Design review of a minibinder against a bacterial helicase

The target was a bacterial helicase, possibly a single domain of it.

Target sequence: MQIRLFTIPIGDSGAAQQEMNVFLRSNRVLEVEQQLVHGDHGACWCFCVRYLEHSFPAAQEGRTKVDYRQVLDEATFKKFAHLRDIRKQVAAQEGVSAYVVFTDEELAALARLEEITVTNMLGIRGIGEKKVERFARFFLSDTERDETSEVADR

Starting binder sequence: GPLTEDFVLDVMQEFLKYLTYRQGMSYDDALAILERGDQAAKKSKTQEEWARRYVASLRRMGKGGFVEVFERIHASLVASQ

Predicted complex (target, then binder):
């Protein structure tokens, strides 16, 4: 979804109105918000148009299915595959679909990290504080878990 | 083709990315849409039946504006098999 803004002056709107009408005919409009605004130089209509372009950008970018065996080196791909297994177990345990935990893009980013830490996870787009709080503990590197290992009774 | 967990994951993660990255929807709002549609289509046997039920759910939610995008993602992933 895209946003397009238009400002159409009350007193001189022919060209501005034509430009907006061309835009509305050329795109699939989802929402239009409008506000009459009074300024120092007269009134105008301000429009915020939410729309879809004629050609869907995601479909055009070759975003169909990424083959991670081809985009990751062998060691990173093995880590990625392991993280996908963890995600499957976590999703089943939590009663949610796998994409609720992490997307494949997010898991590939995790696999590329030398060490998976809370700080490093928060640097990945799509991984915010809520995801970290709920799911991070299952994906932390062994170094992080070793710091929280059980106290030896010796 | 037959519906698999991997196919659903592939479609849903692209749709989630579209809603959040391209549309600026909050992550929580986008997930609510996706999970509601996923529940409505959960018992589907084929990729086509799944998409049909998912689209119907989007329309019931008042989210008909995203149907074309969902259908394009679905069609693209069907073609890439």
């Amino acid at each position: 979804m895209q946003i397009r803004l238009f400002t159409i002056p009350i007193g001189d709107s022919g060209a501005a109105q034509q430009e907006m009408n061309v835009f509305l005919r050329s795109n699939r409009v989802l929402e239009v918000e409008q506000q009459l605004v009074h300024g120092d130089h007269g009134a105008c209509w301000c429009f915020c148009v939410r729309y879809l372009e004629h050609s869907f950008p995601a479909a055009q970018e070759g975003r169909t299915k990424v083959d991670y065996r081809q985009v990751l080196d062998e060691a990173t791909f093995k880590k990625f595959a392991h993280l996908r297994d963890i995600r499957k177990q976590v999703a089943a345990q939590e009663g949610v679909s796998a994409y609720v935990v992490f997307t494949d893009e997010e898991l590939a980013a995790l696999a590329r990290l030398e060490e998976i830490t809370v700080t490093n996870m928060l640097g990945i787009r799509g991984i915010g504080e809520k995801k970290v709080e709920r799911f991070a503990r299952f994906f932390l590197s062994d170094t992080e878990r070793d710091e929280t290992s059980e106290v030896a009774d010796r | 083709g037959p519906l698999t967990e991997d196919f659903v994951l592939d479609v849903m993660q692209e749709f989630l990315k579209y809603l959040t990255y391209r549309q600026g929807m909050s992550y929580d709002d986008a997930l609510a849409i996706l999970e509601r549609g996923d529940q409505a289509a959960k018992k589907s046997k084929t990729q086509e039946e799944w998409a049909r039920r998912y689209v119907a759910s989007l329309r019931r939610m008042g989210k008909g504006g995203f149907v074309e995008v969902f259908e394009r993602i679905h069609a693209s992933l069907v073609a890439s098999q």

Every structure and binding outcome described here was computed, and none was measured in an experiment.

The first step changed leucine 34 to glutamate in the binder's second helix, where the leucine had rested against the target's Tyr99. Should this change be adopted, the prediction ran, the target would be held far more weakly. The variant had no reliable binding pose, probably because a charged carboxylate was a poor substitute for hydrocarbon beside an aromatic ring. The starting design remained the parent sequence, the best so far and the basis for the next change.

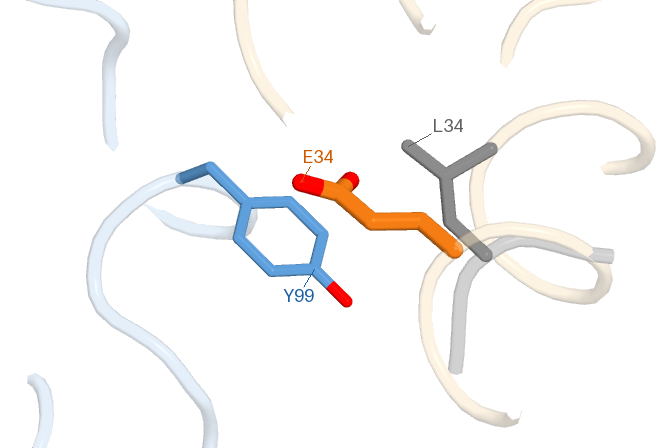
Leucine 34 to glutamate, overlaid on the earlier pose, with the old side chain gray, the new one orange and the target's Tyr99 blue. The close-ups each come from a single predicted structure, whose polar contacts are dashed; the text counts only contacts that most of the models share.

Step two changed leucine 16 to methionine, lysine 17 to arginine and tyrosine 18 to phenylalanine, all in the first helix. Leu16 had grazed the target's Tyr99 and Thr103, Lys17 had formed a salt bridge with its Glu105, and Tyr18 had no lasting contact. In this variant, the predicted interaction was weakened, and the changes were dropped. No dependable pose emerged, so although each substitution was chemically conservative, none could be singled out.

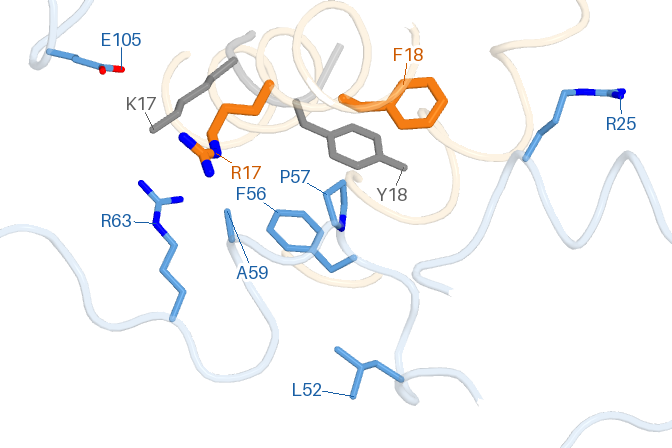
Lysine 17 to arginine and tyrosine 18 to phenylalanine, with target residues including Phe56, Arg63 and Glu105.

Step three changed tyrosine 18 to alanine, leucine 34 to phenylalanine and glutamate 35 to glutamine. Tyr18 had no steady partner, while Leu34 and Glu35 had lain against the target's Tyr99 and Val100, respectively. A note on this trio: predicted binding went down sharply, and it was discarded. The binder could not be placed with confidence. A rigid phenyl ring may have fitted badly where leucine had been, but either companion change could also have been responsible.

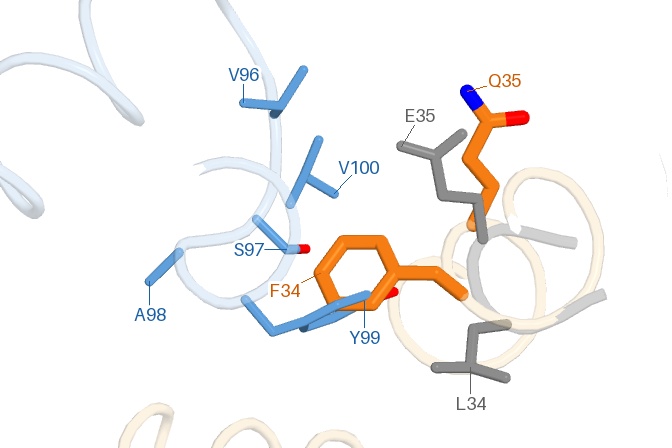
Leucine 34 to phenylalanine and glutamate 35 to glutamine, overlaid on the earlier pose beside target residues Val96 to Val100.

Step four changed tyrosine 21 to lysine in the first helix. The tyrosine had leaned on the target's loop residue Arg125 and hydrogen-bonded to its backbone. This change tended to leave predicted binding alone, and the parent sequence was retained. The lysine gave up those contacts and put a positive charge near Arg125, which suggested that this patch contributed little in that pose.

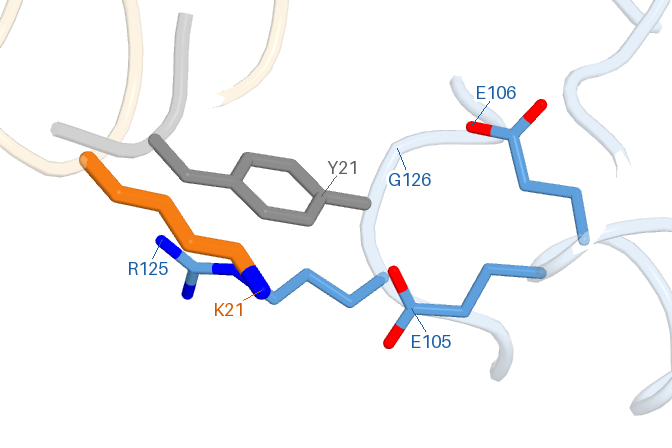
Tyrosine 21 to lysine, with the target's Glu105, Glu106, Arg125 and Gly126.

Step five changed serine 80 to glutamine at the end of the fourth helix, where the serine had only brushed the target's loop residue Lys65. With this change adopted, the target was predicted to be held more tightly, and the variant became the parent sequence. The pose shifted, and Gln80 lay against Lys65 and hydrogen-bonded to its backbone. The longer, neutral side chain probably reached the loop more easily than serine had.

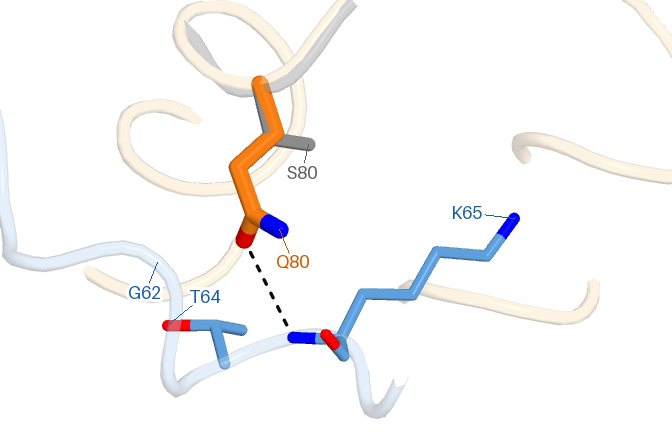
Serine 80 to glutamine, with the old binder overlaid on the new pose beside the target's Gly62, Thr64 and Lys65.

Step six changed tyrosine 27 to threonine and glutamine 80 to lysine. Tyr27, in the second helix, had hydrogen-bonded to the backbone of the target's Val100 and rested on its Lys131, while Gln80 had held its Lys65. In this variant, the modelled interaction was weakened, so neither change was kept. The binder moved, Thr27 merely skimmed the target's Gly126 and Lys131, and the binder's Leu31 left the target's Val100. Lys80 kept the backbone hydrogen bond but lost the packing. Both the missing ring and the added positive charge could have contributed.

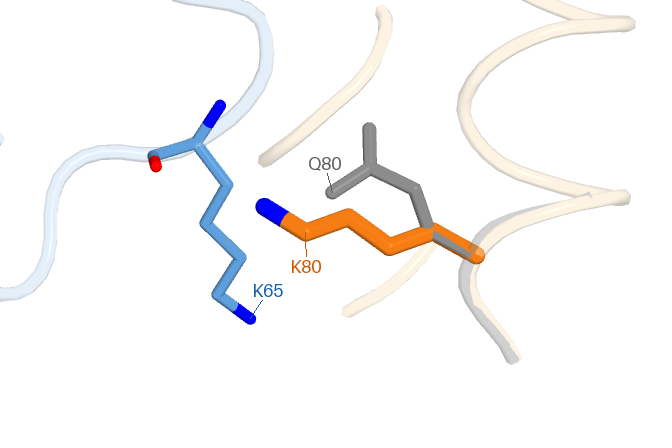
Glutamine 80 to lysine, with the old binder overlaid on the new pose beside the target's Lys65.

Step seven changed leucine 77 to glutamate in the fourth helix, where the leucine had nestled against the target's Thr64 and Lys65. Predicted binding went down, and the leucine stayed. In the shifted pose Glu77 found no steady partner, and the binder's Gln80 lost its backbone hydrogen bond. Despite the opportunity to pair charges with the target's lysine, this position appeared to be better served by nonpolar contact.

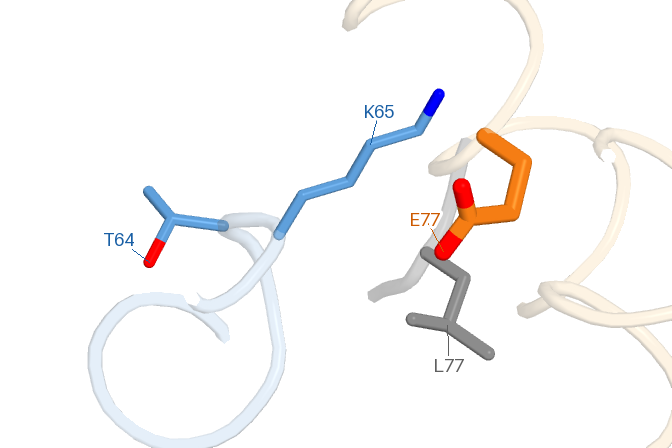
Leucine 77 to glutamate, with the target's Thr64 and Lys65.

Step eight changed glutamine 80 to arginine, replacing the side chain that had packed and hydrogen-bonded at the target's Lys65. This change worsened predicted binding greatly and was rejected. The pose moved, Arg80 only grazed the target's Thr64, and the binder's Tyr27 lost its bond to the target's Val100 backbone. A bulky cation may have been unwelcome beside Lys65, consistent with the lysine in step six.

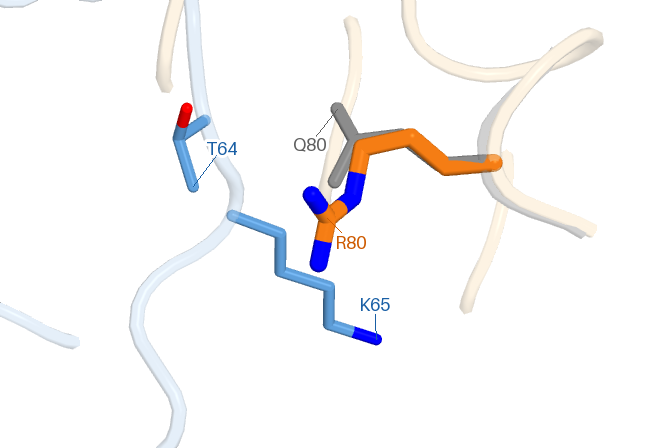
Glutamine 80 to arginine, with the old binder overlaid on the new pose beside the target's Thr64 and Lys65.

Step nine changed arginine 22 to proline, isoleucine 73 to threonine and leucine 77 to glutamine. Arg22, in the first helix, had no stable contact, Ile73 had lightly touched the target's Thr64, and Leu77 had covered its Thr64 and Lys65. Should these changes be adopted, the model indicated, the target would be held more weakly, so they were left behind. None of the new residues engaged the target, and as the pose shifted the binder's Asp10 stopped packing against the target's Lys65. Lost nonpolar contact was a plausible cause, as was a helix strained by proline.

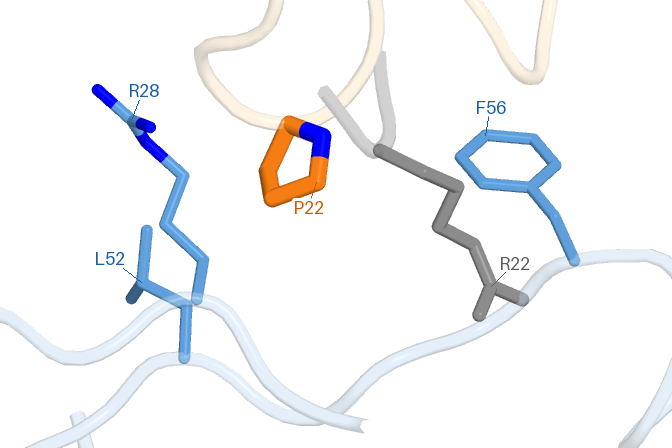
Arginine 22 to proline, with the old binder overlaid on the new pose beside the target's Arg28, Leu52 and Phe56.

Step ten changed glutamine 13 to valine, arginine 22 to glutamine and leucine 34 to alanine. Gln13, in the first helix, had packed against the target's Thr103 and Asp104 and hydrogen-bonded to both backbone and side chain of Asp104. Arg22 had no steady partner, and Leu34 had met the target's Tyr99. In this variant, the computed interaction was severely weakened, and the parent sequence stood. No trustworthy pose was found. Valine lacked the hydrogen-bonding amide and alanine lacked leucine's reach, but the effects could not be separated.

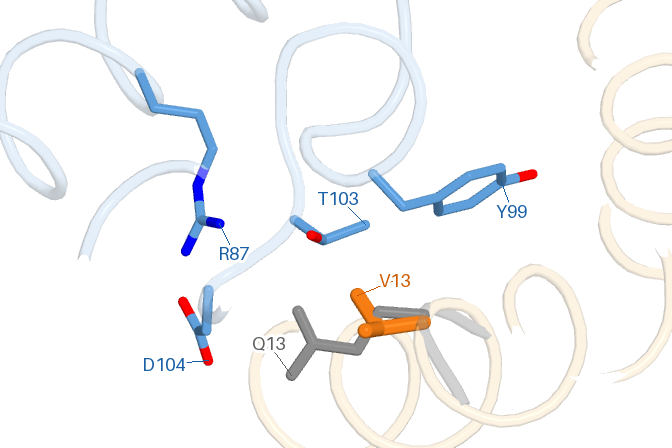
Glutamine 13 to valine, overlaid on the earlier pose beside the target's Arg87, Tyr99, Thr103 and Asp104.

Step eleven changed leucine 34 to lysine and glutamine 80 to serine, at positions that had contacted the target's Tyr99 and Lys65, respectively. A note on this pair: predicted binding fell steeply, and it was not kept. The pose was again uncertain. Because the starting design had docked with Ser80, the lysine was the likelier cause, suggesting that position 34 tolerated neither sign of charge.

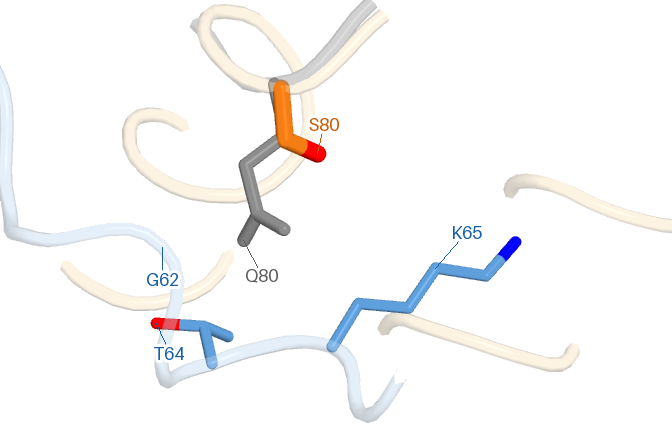
Glutamine 80 to serine, overlaid on the earlier pose beside the target's Gly62, Thr64 and Lys65.

Step twelve changed glutamate 68 to leucine at a fourth-helix position with no consistent target contact. This change left predicted binding about where it had been and was not carried forward. The pose shifted, and Leu68 just reached the target's Asn27 and Tyr51, apparently too lightly to matter.

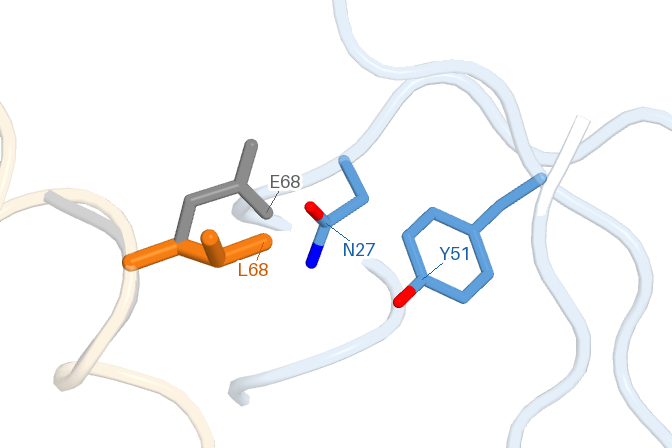
Glutamate 68 to leucine, with the old binder overlaid on the new pose beside the target's Asn27 and Tyr51.

Step thirteen changed methionine 12 to tyrosine in the first helix, where the methionine had pressed against the target's Tyr99. With this change, the target was expected to be held far more weakly, and the methionine stayed. The variant lacked a credible pose. A flexible methionine could presumably mould itself to the target's ring in a space too tight for tyrosine.

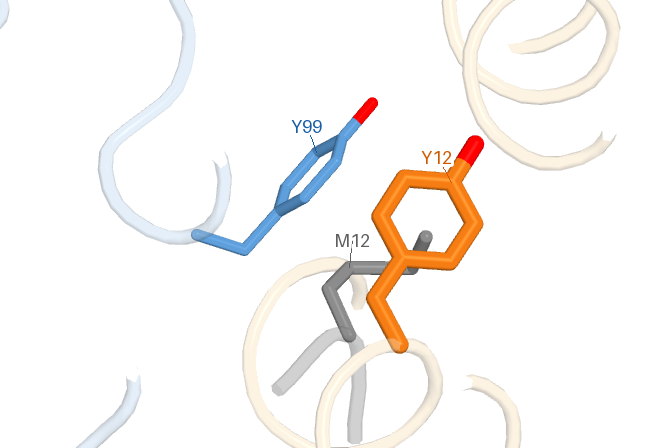
Methionine 12 to tyrosine, with the target's Tyr99.

Step fourteen changed glycine 65 to glutamate and arginine 72 to glutamine in the fourth helix. The glycine had no regular contact, and the arginine had only brushed the target's Gln60. In this variant, the predicted interaction was strengthened, and it became the parent sequence. The pose shifted, but neither new residue steadily touched the target, so their contacts did not explain the gain. A firmer helix or a more negative binder might have helped.

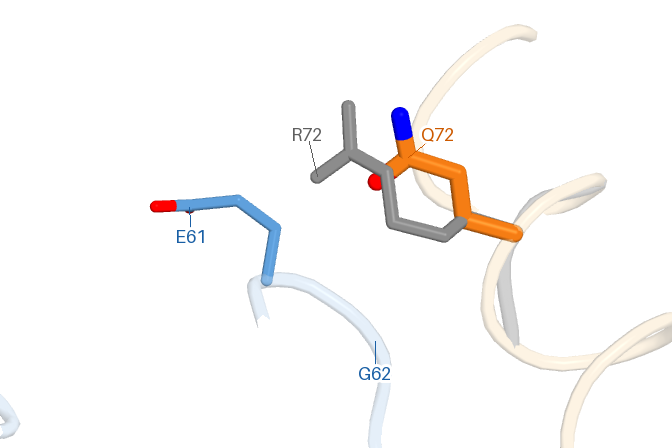
Arginine 72 to glutamine, with the old binder overlaid on the new pose beside the target's Glu61 and Gly62.

Step fifteen changed leucine 31 to tyrosine, glutamine 39 to glutamate and tyrosine 54 to phenylalanine. Leu31, in the second helix, had sat against the target's Tyr99 and Val100, while the other two had no steady contact. Predicted binding went up, and all three changes entered the parent sequence. Tyr31 packed against the target's Tyr99 and Lys131, hydrogen-bonding to the former's backbone and to the latter, while Glu39 and Phe54 made no lasting contact. In the shifted pose, the binder's Tyr21 replaced its Lys17 as the partner of the target's Glu105. The binder's Asp38 also settled against the target's Tyr99, and its Leu77 left the target's Lys65. A ring bearing a hydroxyl plausibly suited this partly polar site, although Tyr31 was not tested alone.

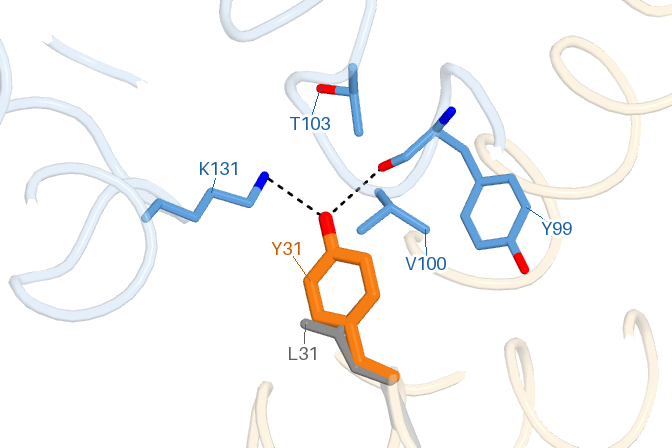
Leucine 31 to tyrosine, with the old binder overlaid on the new pose beside the target's Tyr99, Val100, Thr103 and Lys131.

Step sixteen changed arginine 22 to glutamine, this time alone. In the current pose the arginine had made glancing contact with the target's His54. The change worsened predicted binding markedly and was dropped. Gln22 had no steady partner, but losing so faint a contact did not account for so large an effect.

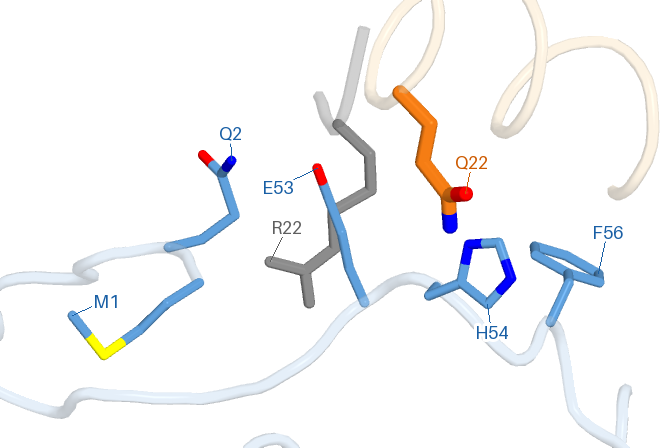
Arginine 22 to glutamine, with target residues including Glu53, His54 and Phe56.

Step seventeen changed phenylalanine 15 to methionine and leucine 77 to phenylalanine. Phe15, in the first helix, had no persistent target contact, and Leu77 had rested on the target's Thr64. Should this pair be adopted, the prediction ran, the target would be held more weakly, so the parent sequence stood. Met15 engaged nothing on the target, and Phe77 lay on its Lys65. As the pose moved, the binder's Glu14 left the target's Thr64, and its Tyr21 and Tyr31 lost their hydrogen bonds to the target's Glu105 and Tyr99 backbone, respectively. Either a bulkier residue at the loop or altered packing within the binder might have displaced it.

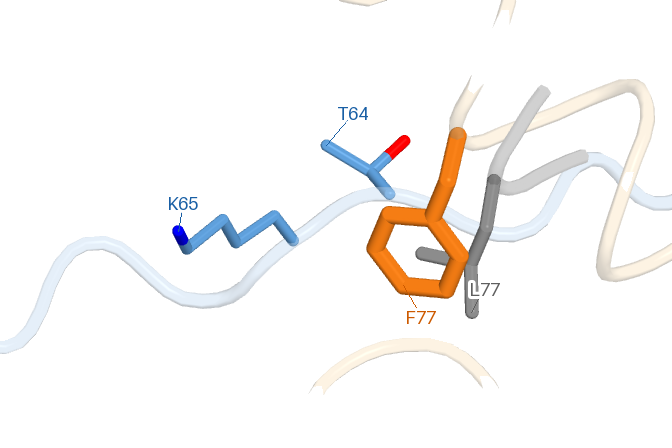
Leucine 77 to phenylalanine, with the target's Thr64 and Lys65.

Step eighteen changed tyrosine 31 to leucine and glutamate 35 to lysine. Tyr31 had packed and hydrogen-bonded at the target's Tyr99 and Lys131, and Glu35 had lain on its Val100. In this variant, the modelled interaction was weakened, and it was set aside. Leu31 returned to the target's Tyr99 and Val100 without hydrogen bonds, and Lys35 had no steady contact. The binder's Lys17 regained its salt bridge with the target's Glu105, and its Tyr21 switched to the target's Arg125 backbone. Its Leu9 and Tyr27 left the target's Arg87 and Gly126, respectively. The result fitted a useful role for Tyr31, though Lys35 may have shared the cost.

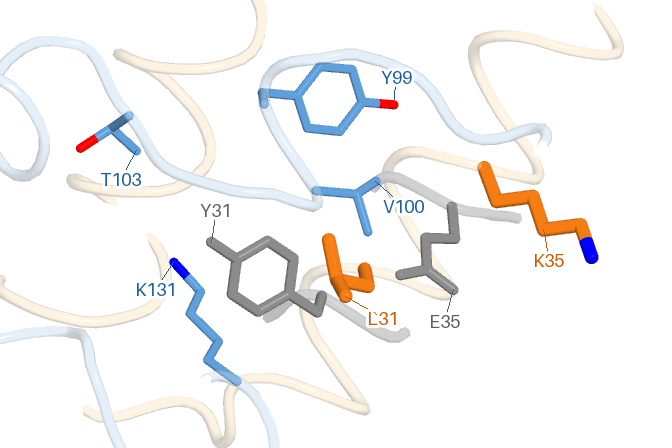
Tyrosine 31 to leucine and glutamate 35 to lysine, with the target's Tyr99, Val100, Thr103 and Lys131.

The best design was the parent sequence from step fifteen, which carried Tyr31, Glu39, Phe54, Glu65, Gln72 and Gln80. It was predicted to bind far better than the starting design, and its interface was modelled with confidence.

Final binder sequence: GPLTEDFVLDVMQEFLKYLTYRQGMSYDDAYAILERGDEAAKKSKTQEEWARRFVASLRRMGKGEFVEVFEQIHASLVAQQ

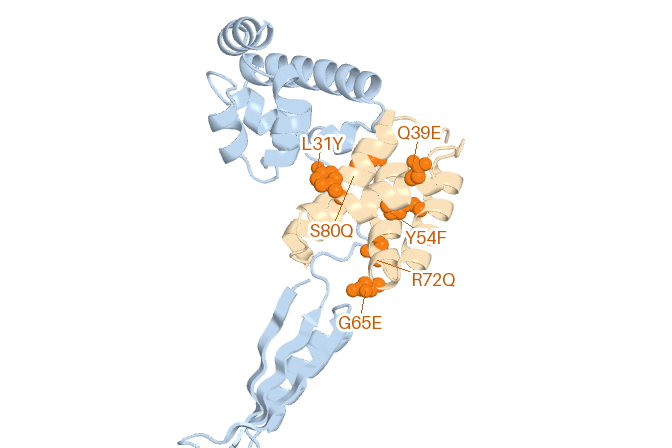
The whole final complex, with the target pale blue, the binder pale orange and the side chains that differ from the start as orange spheres.

The predictions favored a binder built around the target's Tyr99, with nonpolar Leu9, Met12 and Leu34 against it and with Tyr31 and Asp38 adding both packing and hydrogen bonds. Around that center, the favored design offered the Gln13 amide to the target's Asp104, the Tyr21 hydroxyl to its Glu105, the Tyr27 ring to its Arg125 and Gly126, and Glu35 to its Val100. The binder's acidic Asp10 and Asp28 paired with the target's Lys65 and Lys130, while its Glu14, Ser76 and Leu77 met the target's Thr64. Several of these positions were never varied alone, so their roles rested mainly on the modelled structure.

The predictions also favored keeping the binder's Arg22, for unclear reasons, and a neutral glutamine at position 80, although its contact with the target's Lys65 was no longer evident in the final model. On the binder, they disfavored tyrosine at position 12, glutamate at 77, arginine at 80 and charge at 34, where every variant that replaced the leucine lost its pose.